# Csm2 and an antibody Fv: a review of the interface, swap by swap

The target is the bacterial CRISPR system Cms protein Csm2.

Target sequence: MTGNALSLNKQANELGQYFAQGGERDRLSSSQIRNVLDKLQRMKSFDLTKLQLLRPLLAYAAGRHGGKVKELQKISDQAIQMVQNDQHFVNFKNFFEAIVAYHRYHGGK

Starting antibody Fv, heavy and light chains: VH: QVQLQQSGAELMKPGASVKISCKATGYDYILLYIAWVKQRPGHGLEWIGEIFIGLGDTNYNEKFKGKATFTADTSSNTAYMQLSSLTSEDSAVYYCARLITPSSPMDYWGQGTTLTVSS VL: DIQMTQTTSSLSASLGDRVTISCRASQDISNYLNWYQQKPDGTVKLLIYYASNLHSGVPSRFSGSGSGTDYSLTISNLEQEDIATYFCQQGYSDSATFGGGTKLEIK

Co-folded model of the target and the binder:
Amino acid sequence: MTGNALSLNKQANELGQYFAQGGERDRLSSSQIRNVLDKLQRMKSFDLTKLQLLRPLLAYAAGRHGGKVKELQKISDQAIQMVQNDQHFVNFKNFFEAIVAYHRYHGGK
Amino acid sequence: QVQLQQSGAELMKPGASVKISCKATGYDYILLYIAWVKQRPGHGLEWIGEIFIGLGDTNYNEKFKGKATFTADTSSNTAYMQLSSLTSEDSAVYYCARLITPSSPMDYWGQGTTLTVSS
Amino acid sequence: DIQMTQTTSSLSASLGDRVTISCRASQDISNYLNWYQQKPDGTVKLLIYYASNLHSGVPSRFSGSGSGTDYSLTISNLEQEDIATYFCQQGYSDSATFGGGTKLEIK
């Protein structure tokens, strides 16, 4: 998680657009990851234990929904593993939230 | 925009090893996934596997386990593929390609690296 | 592994034609089907991803359709620059596979 704000924004936009593709049944919906998103948004600072506990919640959502949720789970799980300090956590949180925001911007739900 | 630059053509003897590089440029990547693809004349395209550069996680096509080894240099956004115990069947053009996610399309491709293995 | 079959290995058409290239998967791949163009010089580009989405910068005369096991790439109003080999590829499983390719030639 060592990118700058411009790189974070650009890649989040690419992912958000990708996740918004497909018909309504095939595209990612924020409701499918709501539990993870809510927990992440409540985290005010880096907490290794709470962050690591997001990984099984993502896996659970991926198991229930498959498809694009599983793809989001894979990239998020790898990104969480790269978080080692407060700055990395801020970047990860911003990145994940930006993906969701760009997903809605590109016509997702 | 994303660009992938591969190392140049290689002429090798049977039994040798070779290392092909793939450097991604365009912006600083937060997540970088690189796939490797083999193309022999008359055989189409074969997926060799992929690497996540940030952690070094790999996924290999079973056919290429023991033949191909992926490594990466995170600081330079460069992926490497080593091919070992070369035979004439390894003569091919090898491409690298960027993946948006591990299961996604290969949206940007390198120029290809021609490997010729001959006695 | 999921096998991808392009039954037509070579296709001849005239400029301005509408051509359709078929791809069949050995199992349902849930629209995780991509199309690539390889020019005679070896340059490879993504055309269509997730069965029907046009990749950035790809002319609108290219379109993709299909679902389940059967997928198609359509090129409307064929142009000289469309002479290439076209490959389908599934991204459904952890081990990607390609179709054998369809070479498009001008009559």

Every structure and every binding effect described here was computed, not measured; plausible as they are, they remain predictions.

## Heavy-chain Phe52, Ile100 and Thr101

The first mutant carried two heavy-chain swaps, F52W in CDR-H2 and I100V in CDR-H3 (numbering runs sequentially along each chain). The way I see it, the pair is a large predicted loss for binding. In the parent, Phe52 packed against Csm2's Gln78 and Met82, while Ile100 sat on Leu15 and Tyr18. The model settled on no reliable placement for the mutant, so its new contacts can't be read, and the loss can't be assigned to either swap.

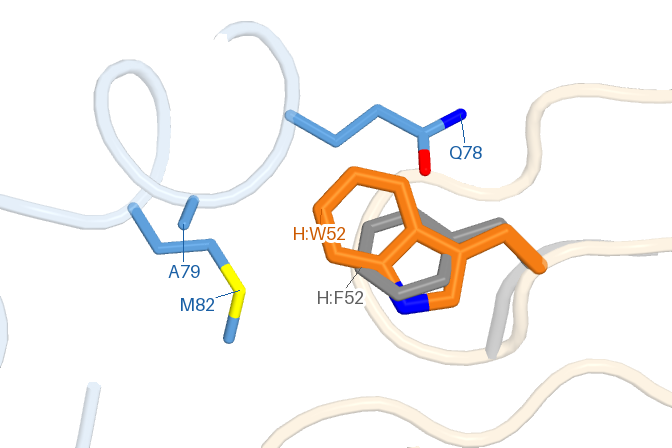
Heavy-chain F52W beside Csm2 residues Gln78, Ala79 and Met82, with the old side chain in gray, the new one in orange and the target in blue. The close-ups each come from a single predicted structure, whose polar contacts are dashed; a bond that most other predictions lack is treated as absent in the text.

The next mutant had one swap in CDR-H3, heavy-chain T101Q. With it, the binder likely ranks far below the parent. Thr101 had packed on Csm2's Tyr18 and Ile75 and hydrogen-bonded to Glu71. With glutamine there, the model lost confidence in the whole arrangement. Glutamine is considerably larger than threonine, so crowding is a reasonable suspicion, though no trustworthy pose exists to confirm it.

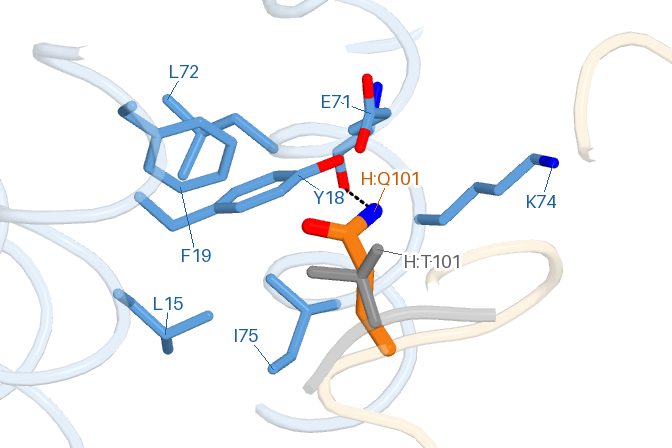
Heavy-chain T101Q with Csm2 residues Leu15, Tyr18, Phe19, Glu71, Leu72, Lys74 and Ile75.

Position 52 came up again, this time alone, as heavy-chain F52S. Set against the parent, this variant is predicted to be a far weaker binder of Csm2. Serine made a hydrogen bond to Gln78, but the packing on Gln78 and Met82 was gone. Farther away, heavy-chain Leu31 lost its contact with Phe95, and light-chain Tyr32 lost its hydrogen bonds to Glu71 and the Lys68 backbone. One polar bond probably couldn't replace a large aromatic surface beside Met82.

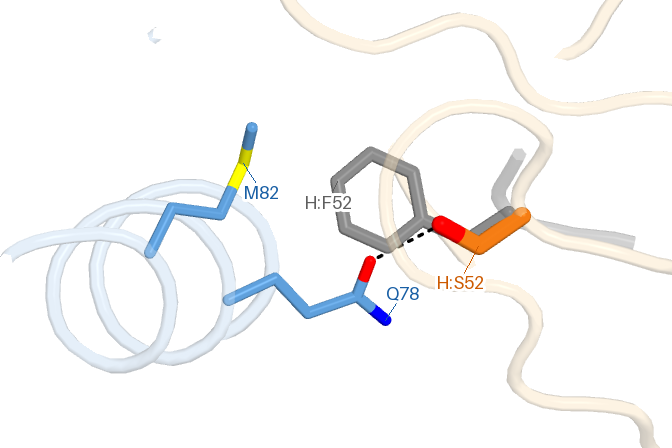
Heavy-chain F52S with Csm2 residues Gln78 and Met82.

## Around Gln78 and Lys74

A double mutant followed: heavy-chain Y33D in CDR-H1 and light-chain N53D in CDR-L2. The way I see it, the pair is a predicted non-event for binding, and the parent was kept. Asp33 held the hydrogen bond to Csm2's Gln78 but gave up Tyr33's packing on Ile75 and Gln78. Asp53 traded packing on Gln21 for a hydrogen bond to the Gly22 backbone. Nearby, heavy-chain Pro102 picked up Gln78 as Leu55 let go of it. These gains and losses may have balanced out, but the pair can't show what either swap did alone.

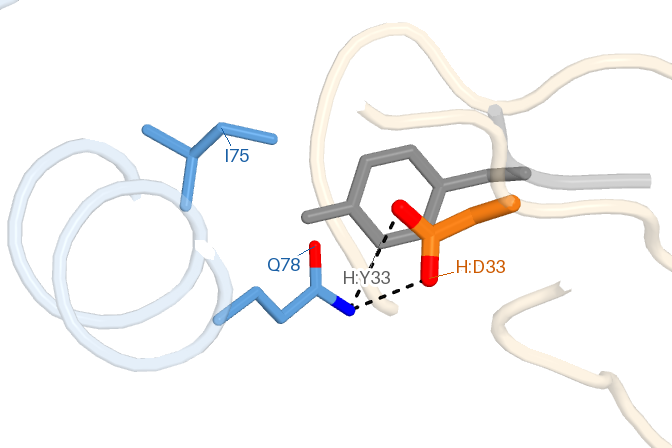
Heavy-chain Y33D with Csm2 residues Ile75 and Gln78.

Next came heavy-chain L55G in CDR-H2. With this swap, the binder likely ranks far below the parent. Leu55 had packed across Gln78, Gln81 and Met82 on a Csm2 helix; glycine, with no side chain, held no steady contact there. Light-chain Tyr32 also lost its hydrogen bond to the Lys68 backbone. The simplest inference is that the missing hydrophobic bulk was costly.

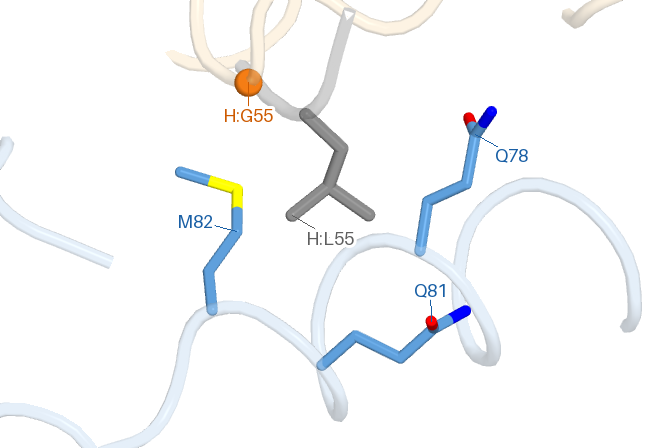
Heavy-chain L55G with Csm2 residues Gln78, Gln81 and Met82.

The mutant after that carried heavy-chain P102Q, in CDR-H3. Set against the parent, it is predicted to be a weaker binder, by a clear but not drastic margin. Pro102 had packed on Csm2's Lys74, and Gln102 was left with only marginal contact to it. Glutamine is polar and could in principle have bonded here, but none was modelled, so the lost packing is the likelier reason.

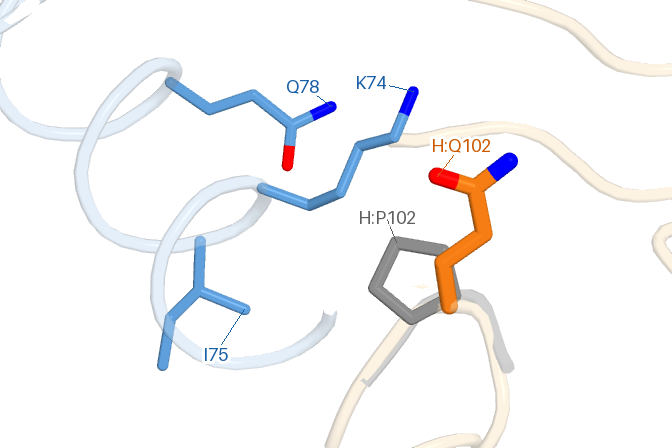
Heavy-chain P102Q with Csm2 residues Lys74, Ile75 and Gln78.

## CDR-H1, CDR-H3 and CDR-L1 against the helices

In CDR-H1, the next swap was heavy-chain L31S. The way I see it, this is a large predicted loss for binding. Leu31 had packed on Ile75 and Phe95 of Csm2, and its backbone had hydrogen-bonded to Gln11. The model gave no dependable pose for the serine version. A small polar side chain is a poor match for those two hydrophobic residues, which probably accounts for much of the damage.

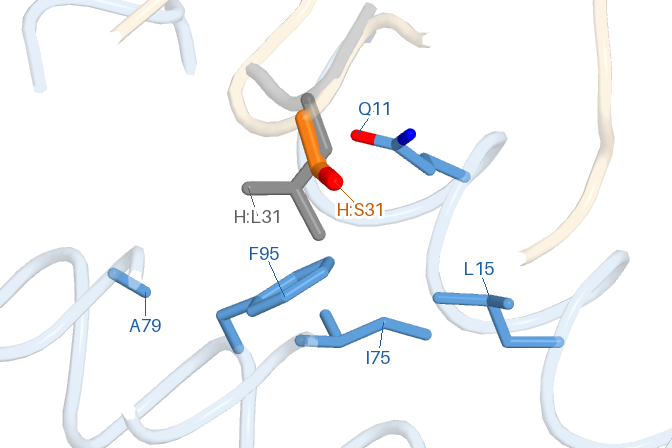
Heavy-chain L31S with Csm2 residues Gln11, Leu15, Ile75, Ala79 and Phe95.

Position 101 was then revisited with heavy-chain T101N. With asparagine there, the binder likely ranks far below the parent. The threonine's packing on Tyr18 and Ile75 and its bond to Glu71 were again at stake, and again the model couldn't place the mutant convincingly. Asparagine is closer in size to threonine than glutamine is, so bulk alone may not be the whole story; both replacements bring a polar amide to a partly hydrophobic spot.

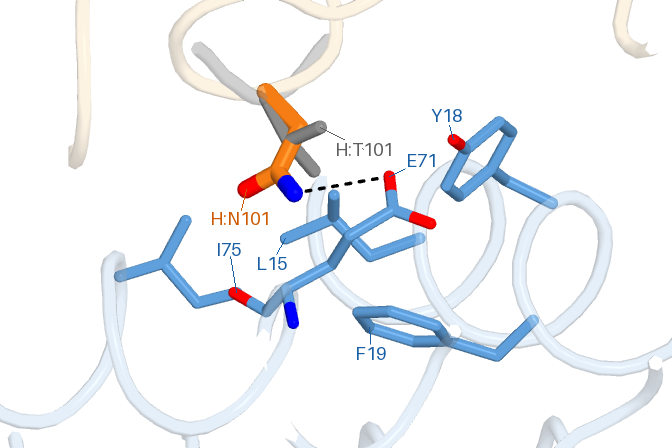
Heavy-chain T101N with Csm2 residues Leu15, Tyr18, Phe19, Glu71 and Ile75.

On the light chain, the swap was Y32R in CDR-L1. Set against the parent, this variant is predicted to be a stronger binder of Csm2, and it became the new parent. Tyr32 had packed on Gly67 and Glu71 and hydrogen-bonded to Glu71 and to the backbones of Gly67 and Lys68. Arg32 exchanged all that for a salt bridge with Glu71. Light-chain Tyr50 meanwhile gained hydrogen bonds to Tyr18 and Glu71 and packed on Lys68. Positive charge facing an acidic residue is the natural explanation.

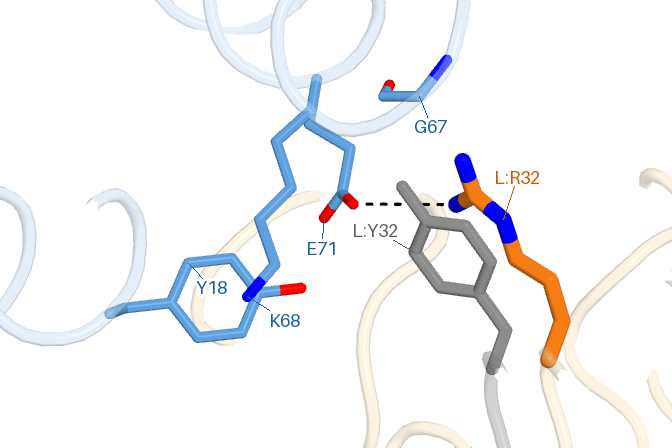
Light-chain Y32R with Csm2 residues Tyr18, Gly67, Lys68 and Glu71.

## CDR-H1 and the base of CDR-H3

Back in CDR-H1, the swap was heavy-chain D28T. The way I see it, it is a predicted loss for binding, moderate in size. Asp28's backbone had hydrogen-bonded to Csm2's Ser7, and Thr28 kept only a faint contact there. Heavy-chain Tyr27 also lost its hydrogen bond to Glu14. Those losses fit the direction of the result, but don't establish its cause.

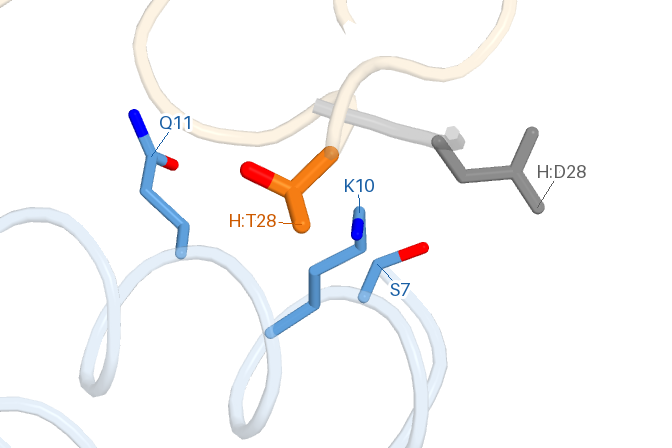
Heavy-chain D28T with Csm2 residues Ser7, Lys10 and Gln11, the old binder laid onto the new pose.

The next mutant paired two heavy-chain swaps, Y33N in CDR-H1 and R98A in CDR-H3. With both, the binder likely ranks alongside the parent, which stayed in place. Asn33 retained little of Tyr33's contact with Gln78, and Ala98 couldn't form Arg98's salt bridge with Glu14. Hydrogen bonds from Tyr27 to Glu14 and from the Leu31 backbone to Gln11 also went, as did Leu55's packing on Gln78. The one gain was a hydrogen bond from light-chain Asn53 to Gln21. On contacts alone I would have expected a cost, and they don't explain its absence.

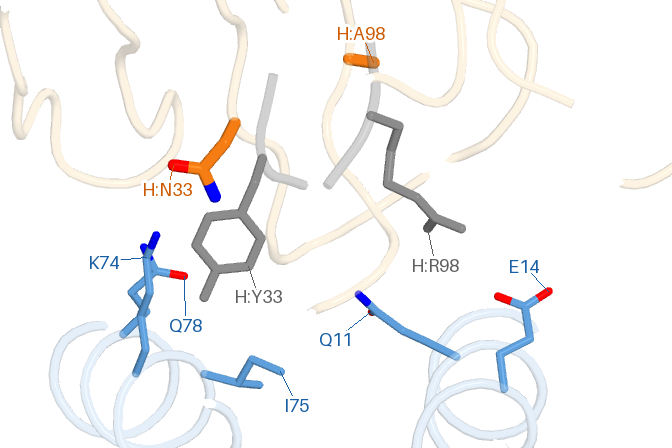
Heavy-chain Y33N and R98A with Csm2 residues Gln11, Glu14, Lys74, Ile75 and Gln78.

Later in CDR-H3 came heavy-chain P105V. Set against the parent, this mutant is predicted to be a stronger binder, and the swap was carried forward. The contacts say little about why. Both Pro105 and Val105 only grazed Csm2's Tyr18, and heavy-chain Ile100 actually lost its packing on Leu15.

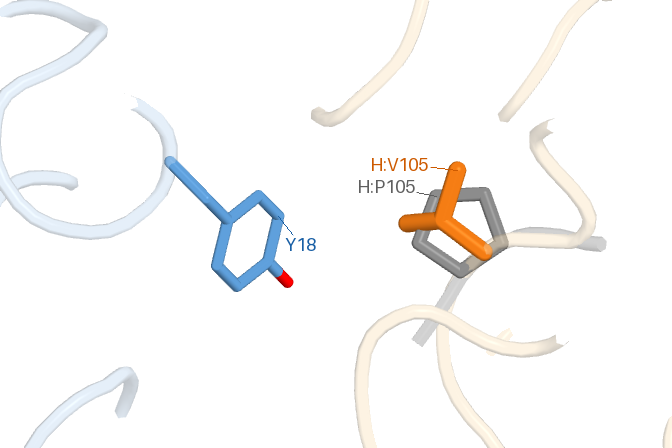
Heavy-chain P105V with Csm2 residue Tyr18.

## CDR-H3 again, and the edges of the site

Ile100 was next, as heavy-chain I100P. The way I see it, this swap is a large predicted loss for binding. Ile100 had packed on Tyr18 in the parent, and so did Pro100. With the same listed contact before and after, the interface offers no explanation for the drop.

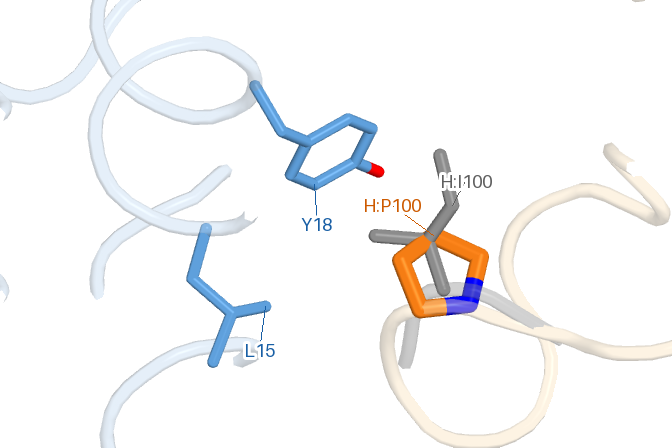
Heavy-chain I100P with Csm2 residues Leu15 and Tyr18.

Its neighbour in the loop followed, with heavy-chain P102V. With valine there, the binder likely ranks far below the parent. Val102 still packed on Lys74, as Pro102 had. The changes lay on the light chain, where Arg32 lost its salt bridge with Glu71 and Asp94 lost its own with Lys74. Losing two charge pairs is a plausible reason for the penalty.

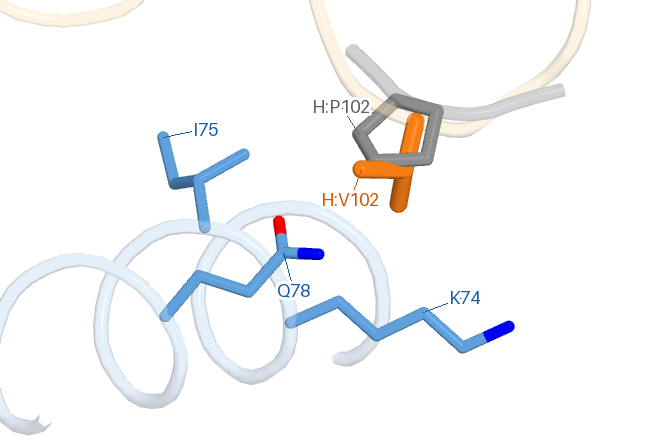
Heavy-chain P102V with Csm2 residues Lys74, Ile75 and Gln78.

Another double mutant joined heavy-chain I30E in CDR-H1 to light-chain Y50G in CDR-L2. Set against the parent, it is predicted to be a stronger binder, and both swaps were carried forward. Glu30 still packed on Met1, Leu8 and Phe95, and its backbone kept the bond to Gln11. Its side chain added hydrogen bonds to Thr2, the Thr2 backbone and Ser7. Gly50 gave up Tyr50's contacts with Tyr18, Lys68 and Glu71. The new polar bonds from Glu30 are a likely source of the gain, but no mutant separated the two swaps.

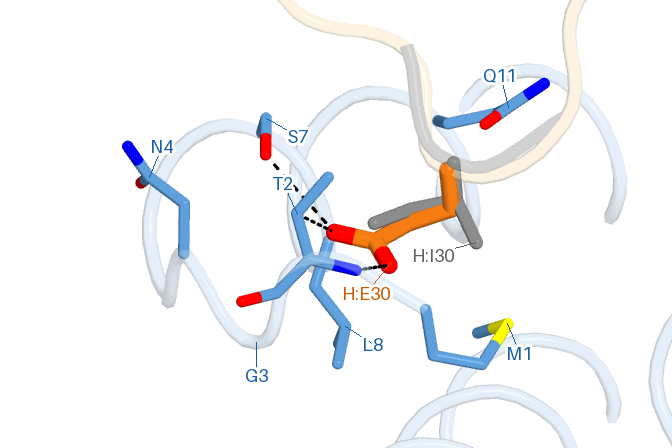
Heavy-chain I30E with Csm2 residues Met1, Thr2, Gly3, Asn4, Ser7, Leu8 and Gln11.

Heavy-chain T101N was then tried again on this new parent. The way I see it, it is a large predicted loss for binding here too. Thr101 now packed on Tyr18, Glu71 and Ile75 and kept its hydrogen bond to Glu71. Asparagine once more left the model without a credible pose, so the altered surroundings hadn't made this position more forgiving.

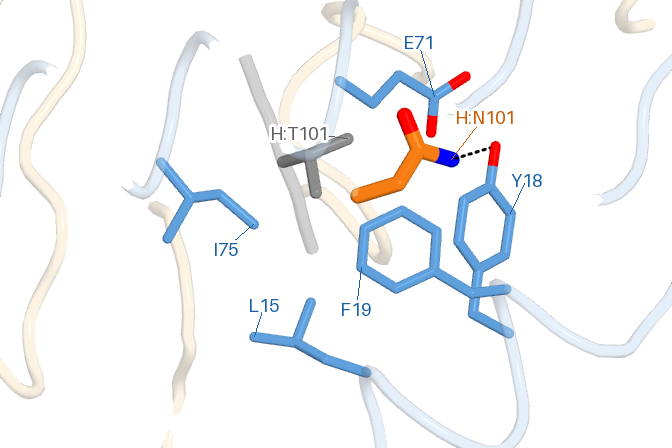
Heavy-chain T101N, on the later parent, with Csm2 residues Leu15, Tyr18, Phe19, Glu71 and Ile75.

The last swap was heavy-chain Y27Q, in CDR-H1. With it, the binder likely ranks alongside the parent, so it wasn't adopted. Gln27 packed on Csm2's Lys10 just as Tyr27 had. Glu30 gained a hydrogen bond to the Gly3 backbone, while the Asp28 backbone lost its bond to Ser7, a trade that may have come out even.

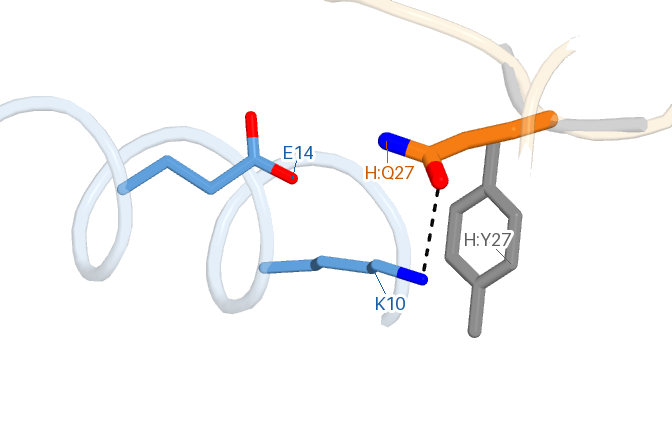
Heavy-chain Y27Q with Csm2 residues Lys10 and Glu14.

The best design therefore carried heavy-chain I30E and P105V with light-chain Y32R and Y50G. It is predicted to bind far better than the starting antibody, with a confidently modelled interface.

Final antibody Fv, heavy and light chains: VH: QVQLQQSGAELMKPGASVKISCKATGYDYELLYIAWVKQRPGHGLEWIGEIFIGLGDTNYNEKFKGKATFTADTSSNTAYMQLSSLTSEDSAVYYCARLITPSSVMDYWGQGTTLTVSS VL: DIQMTQTTSSLSASLGDRVTISCRASQDISNRLNWYQQKPDGTVKLLIYGASNLHSGVPSRFSGSGSGTDYSLTISNLEQEDIATYFCQQGYSDSATFGGGTKLEIK

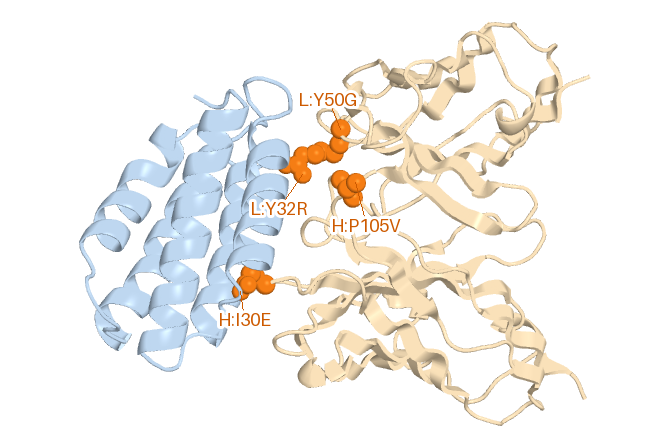
The whole final complex, with Csm2 in pale blue, the binder in pale orange and the side chains that differ from the start as orange spheres.

## What Csm2 wants from a binder

The predictions favor a hydrophobic core on the heavy chain: Leu31 against Ile75 and Phe95, Phe52 against Gln78 and Met82, and Leu55 across Gln78, Gln81 and Met82. Serine or glycine at these positions was costly. Tryptophan at 52 was tried only alongside I100V, so it remains unsettled.

CDR-H3 looked exacting. Thr101 suited its place between Tyr18, Ile75 and Glu71, and neither amide was tolerated. Pro102 outranked glutamine and valine, and Ile100 outranked proline, although contacts didn't explain every drop. Val105 was favored over proline for reasons the interface doesn't show.

Charge helped where it met its opposite, most clearly with light-chain Arg32 facing Glu71. Asp94 on the same chain paired with Lys74 and was never varied, but is sensible to keep. Heavy-chain Glu30 appeared to suit the polar groups of Thr2 and Ser7, though its credit is shared with light-chain Gly50.

Other positions gave more room. Heavy-chain Tyr27 accepted glutamine, and Tyr33 accepted aspartate or asparagine, but only in paired mutants; the same caution covers losing Arg98. Asp28 was favored over threonine. Its backbone bond to Ser7 can't be the whole reason, since Y27Q lost that bond at no predicted cost.

Above all, the predictions advise against trimming the hydrophobic residues at 31, 52 and 55, or putting an amide at 101.